Editing a minibinder against a carboxymuconolactone decarboxylase family protein

The chemical problem at this site is how to cover a greasy surface, made of leucines, prolines and a tryptophan, without stranding the backbone carbonyls and charged side chains mixed into it. The target was a bacterial carboxymuconolactone decarboxylase family protein, and the binder was a helical miniprotein of 68 residues. All structures and outcomes here are model predictions, not experimental results.

Target sequence: MSEQQQKQPRIAPIDPAEADGKVAALFAAANDALGLVPNLFRSLAASPEALEAYLALDKLIAQGSFTPAEQQALKLYISQRNECSYCVAAHCWGGRGTGFDDAELARIRRGEASDPKLAALLNFAARVMETKGFVSDADLAAFRAAGYQDRHAADLCVILAQKTLSNYFNHINDTVLDLPPAPPL

Starting binder: NKVTDPDSPEYKIVRAAFVRYIQEYSDESYDAFLETLLEQAGLGESEEDLKEFEKLMKLLQLRIFGPL

Structure prediction before any mutation:
């Protein structure tokens, strides 16, 4: 009986010092951008193409229509809904980096926000996830009334794809958390 | 300024220290760690410097963890 039962990933993480070829290049890029190769990337690189896809999606999300704050709020909320503790921890930190305080991060994790425009975005994301994209005309009208356009709907789907990739992979892998956990909700 | 430039040596030193603290769940007190980061960034305790330090901390959090 131990709360310290050693958690191990189910997909062996690649040692950055032993990486070669495409994996070495992807890890070098991660190190340049982040200052580390996180455990998620080390295990996802079992498929170099899967890691490449994840990183390409992230680059395109950053260039997309949402602000950095909106990006982190969506990533946080989606990850909370998908019960990925790894990504929830990460996006709490990333969300602080865009200016959210801990109270607002907790609101976002519940699908709420003090800014009405952000709240409308999270509500729409919730409807997309609940219905598997079969949102009503009223749902879409509320999204547009908040100031979101067709390009935002498309970019939301890109974010959903990226977080489903990492959230599901982290569940399959039992990825070991290499950052402080998010506070209890 | 130069401490927030991702290509600067100061940024990279502070980023490395931040990454180490976060990954190791350091037993160093967080306040002592922040004093170390402030010093490594070449910042004092003036109002202007503390504002710049706040910007650096936000930038680090977003760039390190935002892609995860």
């Amino acid at each position: 009986m131990s709360e310290q039962q050693q958690k191990q990933p189910r997909i062996a993480p690649i040692d950055p010092a032993e990486a070669d070829g495409k994996v070495a290049a992807l890890f070098a890029a991660a190190n340049d951008a982040l200052g580390l190769v996180p455990n998620l990337f080390r295990s996802l690189a079992a498929s170099p193409e899967a890691l490449e896809a994840y990183l390409a999606l992230d680059k395109l999300i950053a260039q997309g229509s949402f602000t950095p704050a909106e990006q982190q709020a969506l990533k946080l909320y989606i990850s909370q809904r998908n019960e990925c503790s790894y990504c929830v921890a990460a996006h709490c930190w990333g969300g602080r980096g865009t200016g959210f305080d801990d109270a607002e991060l907790a609101r976002i994790r519940r699908g709420e926000a003090s800014d009405p425009k952000l709240a409308a975005l999270l509500n729409f994301a919730a409807r997309v996830m609940e219905t598997k994209g079969f949102v009503s005309d009223a749902d879409l009208a509320a999204f547009r009334a908040a100031g979101y356009q067709d390009r935002h709907a498309a970019d939301l789907c890109v974010i959903l794809a990226q977080k489903t990739l990492s959230n599901y992979f982290n569940h399959i892998n039992d990825t070991v958390l290499d950052l402080p956990p998010a506070p209890p909700l | 300024n130069k401490v927030t430039d991702p290509d600067s040596p100061e940024y990279k030193i502070v980023r490395a220290a931040f990454v180490r603290y976060i990954q190791e769940y350091s037993d160093e007190s967080y306040d002592a760690f922040l004093e170390t980061l402030l010093e490594q960034a070449g910042l004092g305790e003036s109002e202007e410097d503390l504002k710049e330090f706040e910007k650096l901390m936000k930038l680090l959090q977003l760039r390190i963890f935002g892609p995860l």

At the start, the binder's first helix placed Arg15 against the target's Asp32 to Gly35 stretch and Ile22 against Trp93, Leu179 and Pro180. Its third helix also covered Trp93, while its tail hydrogen-bonded to the target's Tyr54 and Lys163. Each round edited the best design so far, called the parent. Edits always refer to binder positions.

Round 1, K51A+I64V, gave a predicted gain in affinity. Both positions lie in the third helix. Residue 51 had no lasting contact with the target as lysine or alanine, and Val64 only grazed the target's Leu34 and Leu36, as isoleucine had. The contacts did not explain the gain. Both edits were carried forward.

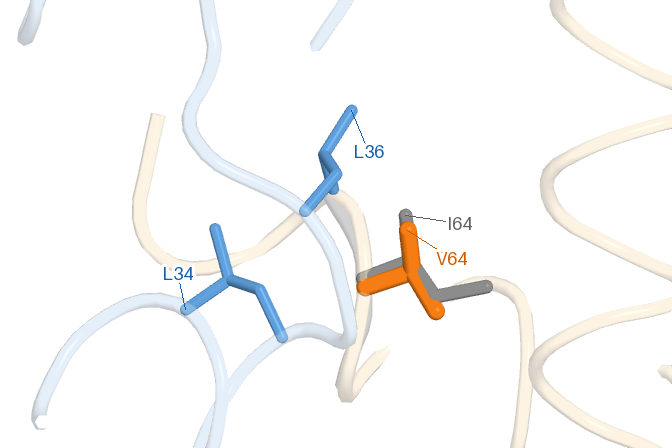
I64V beside target Leu34 and Leu36, with the old side chain gray, the new one orange and target residues blue. In every panel, a dashed line is a polar contact in that particular model; a bond that most other predictions lack is treated as absent in the text.

In round 2, the computed effect of I22F+Q61T+V64L on binding was unfavorable. Phe22 kept the target's Trp93 and Pro180 but lost Leu179, so a flat ring may have fitted there less well than branched isoleucine. Thr61, in the third helix, added the target's Gly97 to its Trp93 contact, and Leu64 settled against target Leu34 and Leu36. Despite that added packing, the parent stayed.

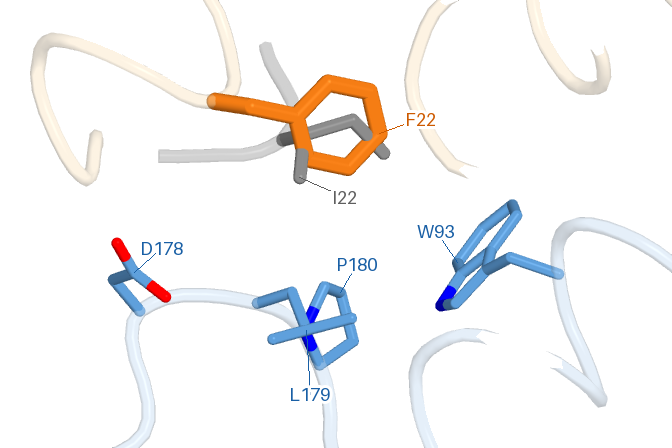
I22F with target Trp93, Asp178, Leu179 and Pro180.

Round 3 tested D27E+M57F+Q61M, and the result was predicted to bind more tightly than the parent. Gln61 had rested on the target's Trp93 alone, whereas Met61 also reached Arg96 and Gly97. A flexible, nonpolar chain can lie across an indole ring and the carbon stem of an arginine, which made methionine a plausible source of the gain, though it was not tested alone. Position 27, in the second helix, and position 57, in the third, had no steady target contact before or after. All three edits were kept.

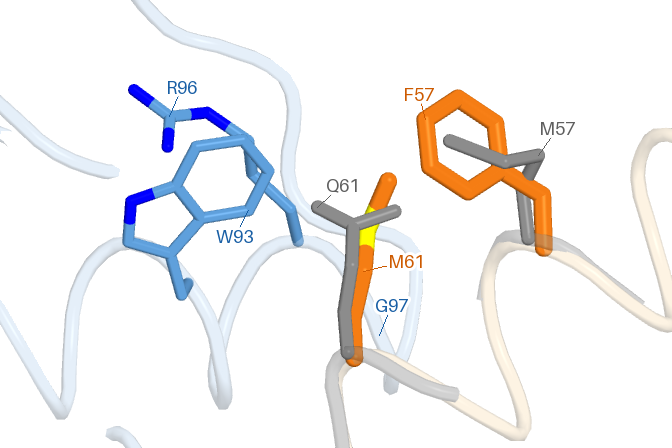
Q61M and M57F with target Trp93, Arg96 and Gly97.

R15Y+G66S, placed in the parent in round 4, shifted predicted binding sharply for the worse. Arg15 had hydrogen-bonded to the backbone of the target's Asp32 and Ala33, where a helix ends. Exposed carbonyls at a helix end suit a positively charged donor, and Tyr15 gave these up for the backbone of Leu34 and Gly35. Ser66, at the end of the binder's third helix, still bonded to target Gln72 and Lys75, while the binder's Ile22 and Tyr25 came off Trp93. Losing the arginine seemed the likelier cause. Neither edit was kept.

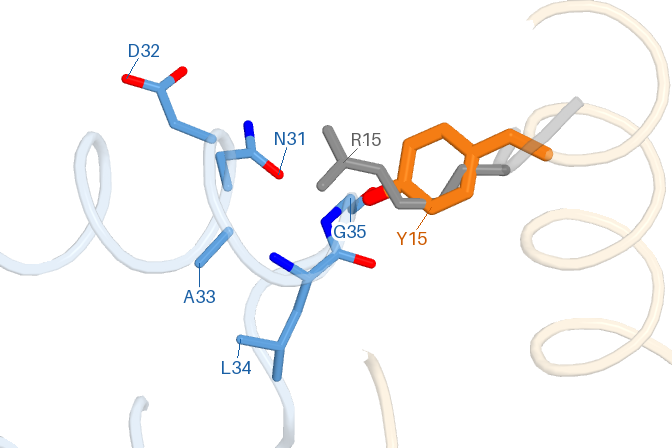
R15Y beside the target stretch from Asn31 to Gly35.

Round 5, Y25W+M61E+L62W, produced a computed loss in affinity. Trp25, in the loop after the first helix, touched the target's Trp93 and Pro180 just as tyrosine had. Glu61 lost the target's Gly97 and put a charge against Trp93, with no salt bridge to Arg96 in return. Next door, Trp62 traded target Gln72 for Pro68. Burying a carboxylate or accommodating a bulky ring could each have been costly, and the parent stayed.

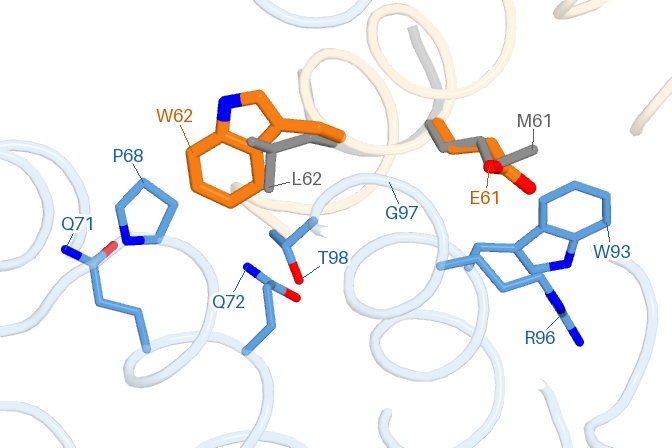
L62W and M61E with target Pro68, Gln72, Trp93, Arg96, Gly97 and Thr98.

For R15E+I22V in round 6, the predicted effect was strongly unfavorable. Glu15 lost the backbone hydrogen bonds and only brushed the target's Leu34 and Gly35, understandably, since a carboxylate cannot donate to carbonyls. Val22, one carbon shorter than isoleucine, held the target's Leu179 but no longer reached Trp93 or Pro180. Both edits thinned the first helix's contacts, and both were dropped.

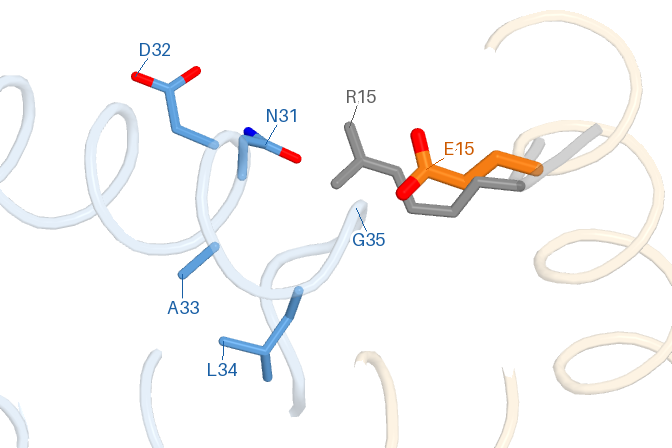
R15E near target Asp32, Ala33, Leu34 and Gly35.

Round 7 evaluated Y25I+F65L+P67K, which was modelled as a far looser binder than the parent. Ile25 left the target's Trp93 and scarcely met Pro180. In the third helix, Leu65 kept target Trp93 and Leu179 but fell short of Ala90, which phenylalanine had reached. Lys67, in the tail, gained a salt bridge to the target's Asp58 but lost the backbone bond to Tyr54. The new ion pair apparently could not repay the loss of two aromatic rings and proline's rigidity. None of the edits was kept.

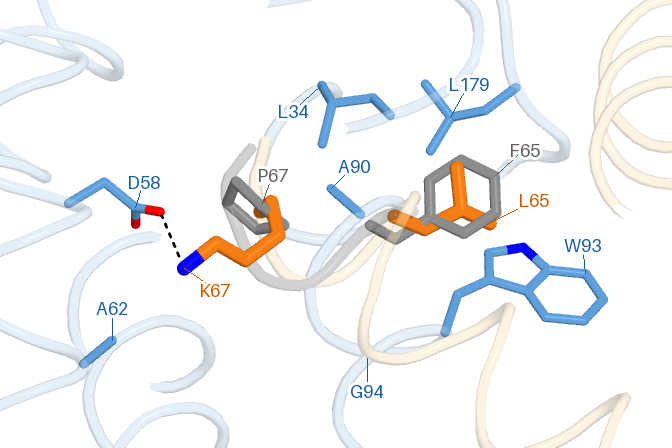
F65L and P67K with target Leu34, Asp58, Ala90, Trp93 and Leu179.

In round 8, V14A+L34K shifted predicted binding favorably. These binder positions, in the first and second helices, had no persistent target contact before or after. Alanine favors helices more than valine does, and lysine suits solvent better than leucine, so an effect on the binder's own fold was possible, but the interface offered no explanation. This variant became the parent.

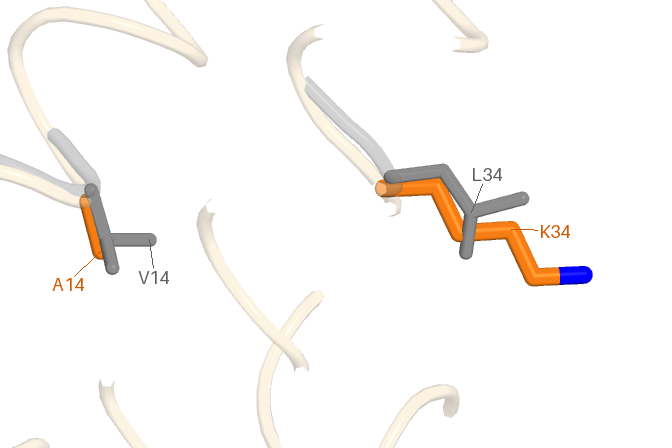
V14A and L34K, with no target residue close enough to be drawn.

Round 9, V19A+I22R, brought a predicted loss in affinity. Val19, in the first helix, had sat against the target's Leu36, which alanine only skimmed. Arg22 formed a salt bridge and a backbone hydrogen bond with target Asp178 and touched Leu36 and Leu179, but abandoned Trp93 and Pro180. The binder's Arg15 also lost its bond to Ala33. Nonpolar coverage seemed to be worth more here than the new charge pair, and the parent stayed.

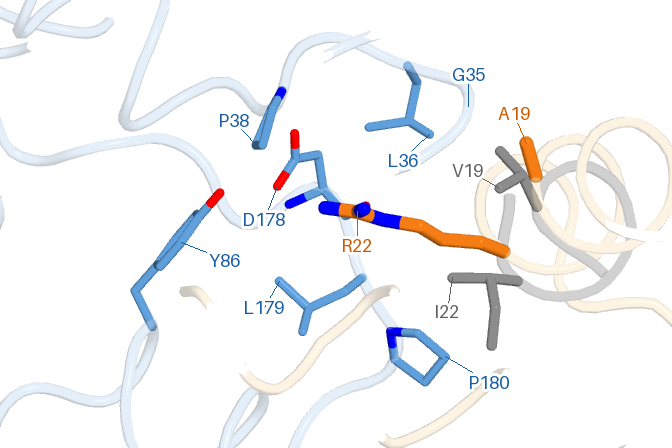
I22R and V19A with target Gly35, Leu36, Asp178, Leu179 and Pro180.

The modelled effect of R15H+K58M+F65W in round 10 was strongly unfavorable. The shorter His15 bonded to the backbone of the target's Leu34 in place of Asp32 and Ala33. Met58, in the third helix, touched target Gly97 as lysine had, and Trp65 kept phenylalanine's partners. The clearest change was again at position 15, although crowding by tryptophan could not be excluded. The edits were discarded.

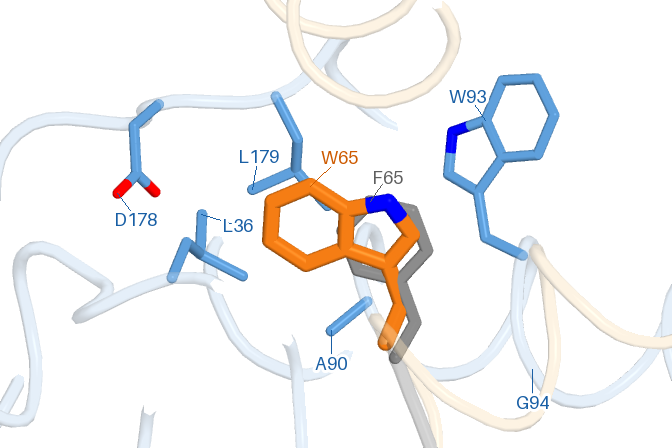
F65W with target Leu36, Ala90, Trp93 and Leu179.

Round 11 tried G66T+L68I, which was predicted to bind about as tightly as the parent. Thr66 preserved hydrogen bonds to the target's Gln72 and Lys75. Ile68, the binder's last residue, kept leucine's contacts with target Pro38, Tyr86 and Ala90 and its backbone bonds to Tyr54 and Lys163, and added Leu34. Similar size and chemistry probably explained the tolerance at 68, and the result suggested that 66 need not be glycine. With no clear gain, the parent stayed.

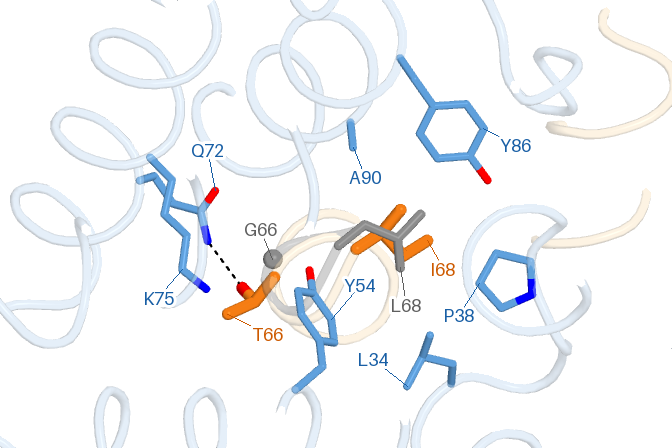
L68I and G66T with target Pro38, Tyr54, Gln72, Lys75, Tyr86 and Ala90.

K12R+L62A+F65Y, introduced in round 12, left predicted binding roughly where it was. Arg12, in the first helix, made a salt bridge to the target's Asp32, where lysine had held no steady contact. Ala62 gave up target Gln72 and Thr98 but kept Gly97, and Tyr65 lost Ala90 while staying on Trp93 and Leu179. The salt bridge may have offset the lost packing, or each change may have mattered little. None was carried forward.

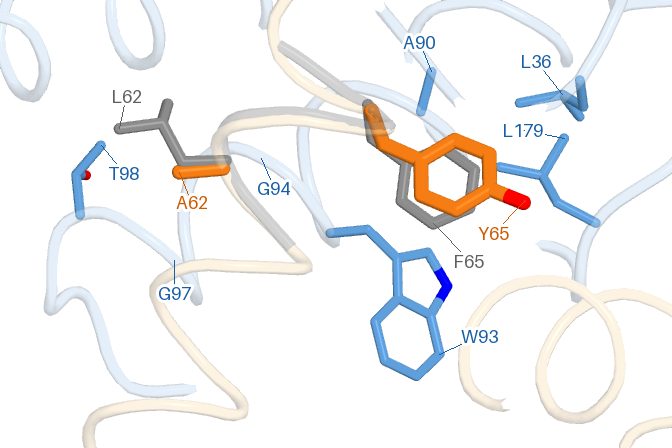
F65Y and L62A with target Ala90, Trp93, Gly97, Thr98 and Leu179.

Round 13, L62K+L68R, showed a computed loss in affinity. Lys62 retained only the target's Gly97, much as alanine had. Arg68 kept its backbone bonds and formed a salt bridge with target Asp178, but lost Tyr86, and the binder's Pro67 lost its bond to Tyr54. A charged group probably suited this largely nonpolar pocket less well than leucine did. The parent stayed.

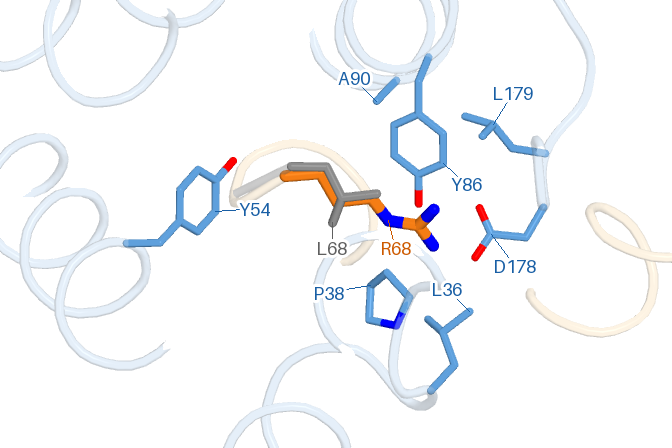
L68R with target Pro38, Tyr54, Tyr86, Ala90 and Asp178.

In round 14, the predicted effect of V64W+L68P was severely unfavorable. The variant could not be placed on the target with confidence, so its contacts were unknown. Tryptophan may have been too bulky beside the target's Leu34 and Leu36, or proline may have bent the tail away from Tyr54 and Lys163, but both ideas were conjecture. Neither edit was kept.

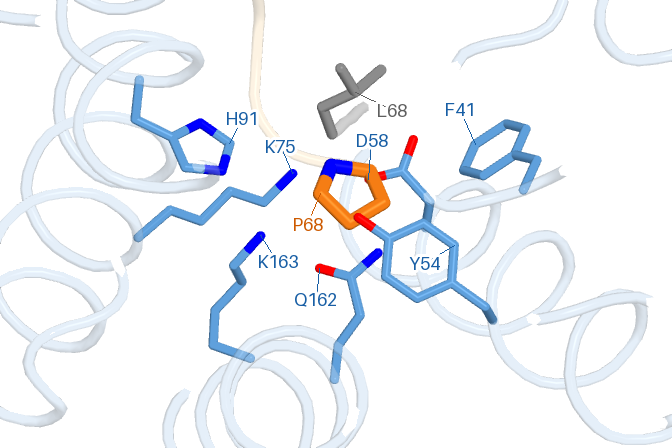
L68P, with the variant laid onto the earlier design's pose, near target Phe41, Tyr54, Lys75 and Lys163.

Round 15 examined K58L+V64R+F65Y, which was expected to bind more loosely than the parent. Leu58 still touched the target's Gly97, and Tyr65 this time kept all of phenylalanine's partners. Arg64 pressed against target Leu34 and Leu36, bringing a charge to nonpolar side chains that valine had only grazed. That fitted the poor showing of other large residues at 64, without proving it the cause. The parent stayed.

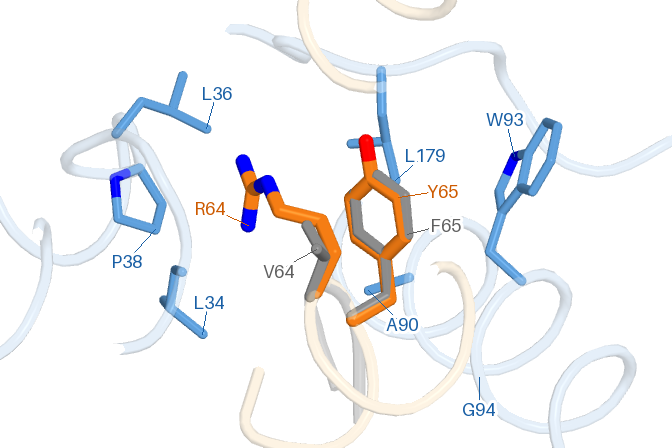
F65Y and V64R with target Leu34, Leu36, Ala90, Trp93 and Leu179.

M61A+L68E, in round 16, moved predicted binding steeply downward. Ala61 kept the target's Trp93 but lost Arg96 and Gly97. Glu68 lost its pocket contacts and its bonds to target Tyr54 and Lys163, making a backbone bond to Asp58 instead. The binder's Leu62 and Gly66 also lost Gln72. The pose had shifted, plausibly because a carboxylate is costly to bury where leucine had sat. These edits were dropped too.

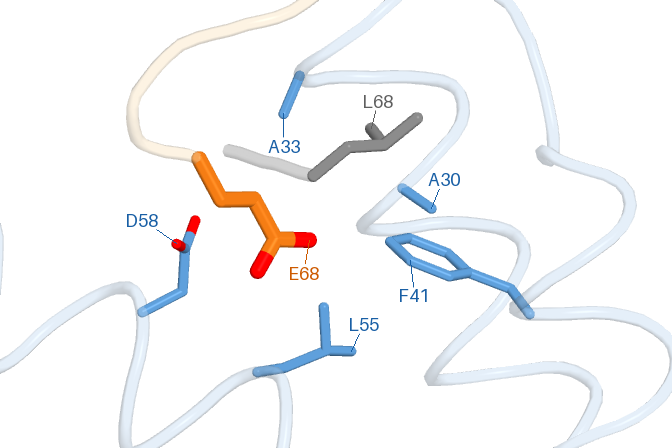
L68E, with the old binder laid onto the new pose, near target Ala30, Ala33, Phe41, Leu55 and Asp58.

The best design overall was the parent from round 8, carrying V14A+D27E+L34K+K51A+M57F+Q61M+I64V. It was predicted to bind far better than the start, with a confidently modelled interface.

Final binder: NKVTDPDSPEYKIARAAFVRYIQEYSEESYDAFKETLLEQAGLGESEEDLAEFEKLFKLLMLRVFGPL

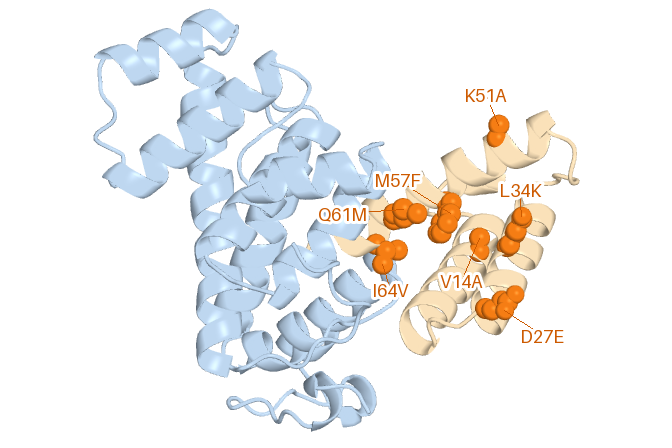
The whole final complex, with the target pale blue, the binder pale orange and side chains that differ from the start as orange spheres.

Since every round combined edits, the preferences at single positions remain inferences. The predictions favor arginine at binder position 15, donating to the backbone of the target's Asp32 and Ala33. They favor nonpolar cover over the target's Leu36, Trp93, Leu179 and Pro180, supplied by binder Val19, Ile22, Tyr25, Met61 and Phe65. At the tail they favor Pro67 followed by leucine or isoleucine, filling the pocket at target Pro38, Tyr86 and Ala90 while the backbone bonds to Tyr54 and Lys163. Position 64 did best with a small valine, while 62 and 66 allowed some latitude. The predictions argue against shrinking the side chains around Trp93, adding bulk at 64, putting charge or proline at 68, and giving up nonpolar packing at 22 or 68 for a salt bridge to the target's Asp178.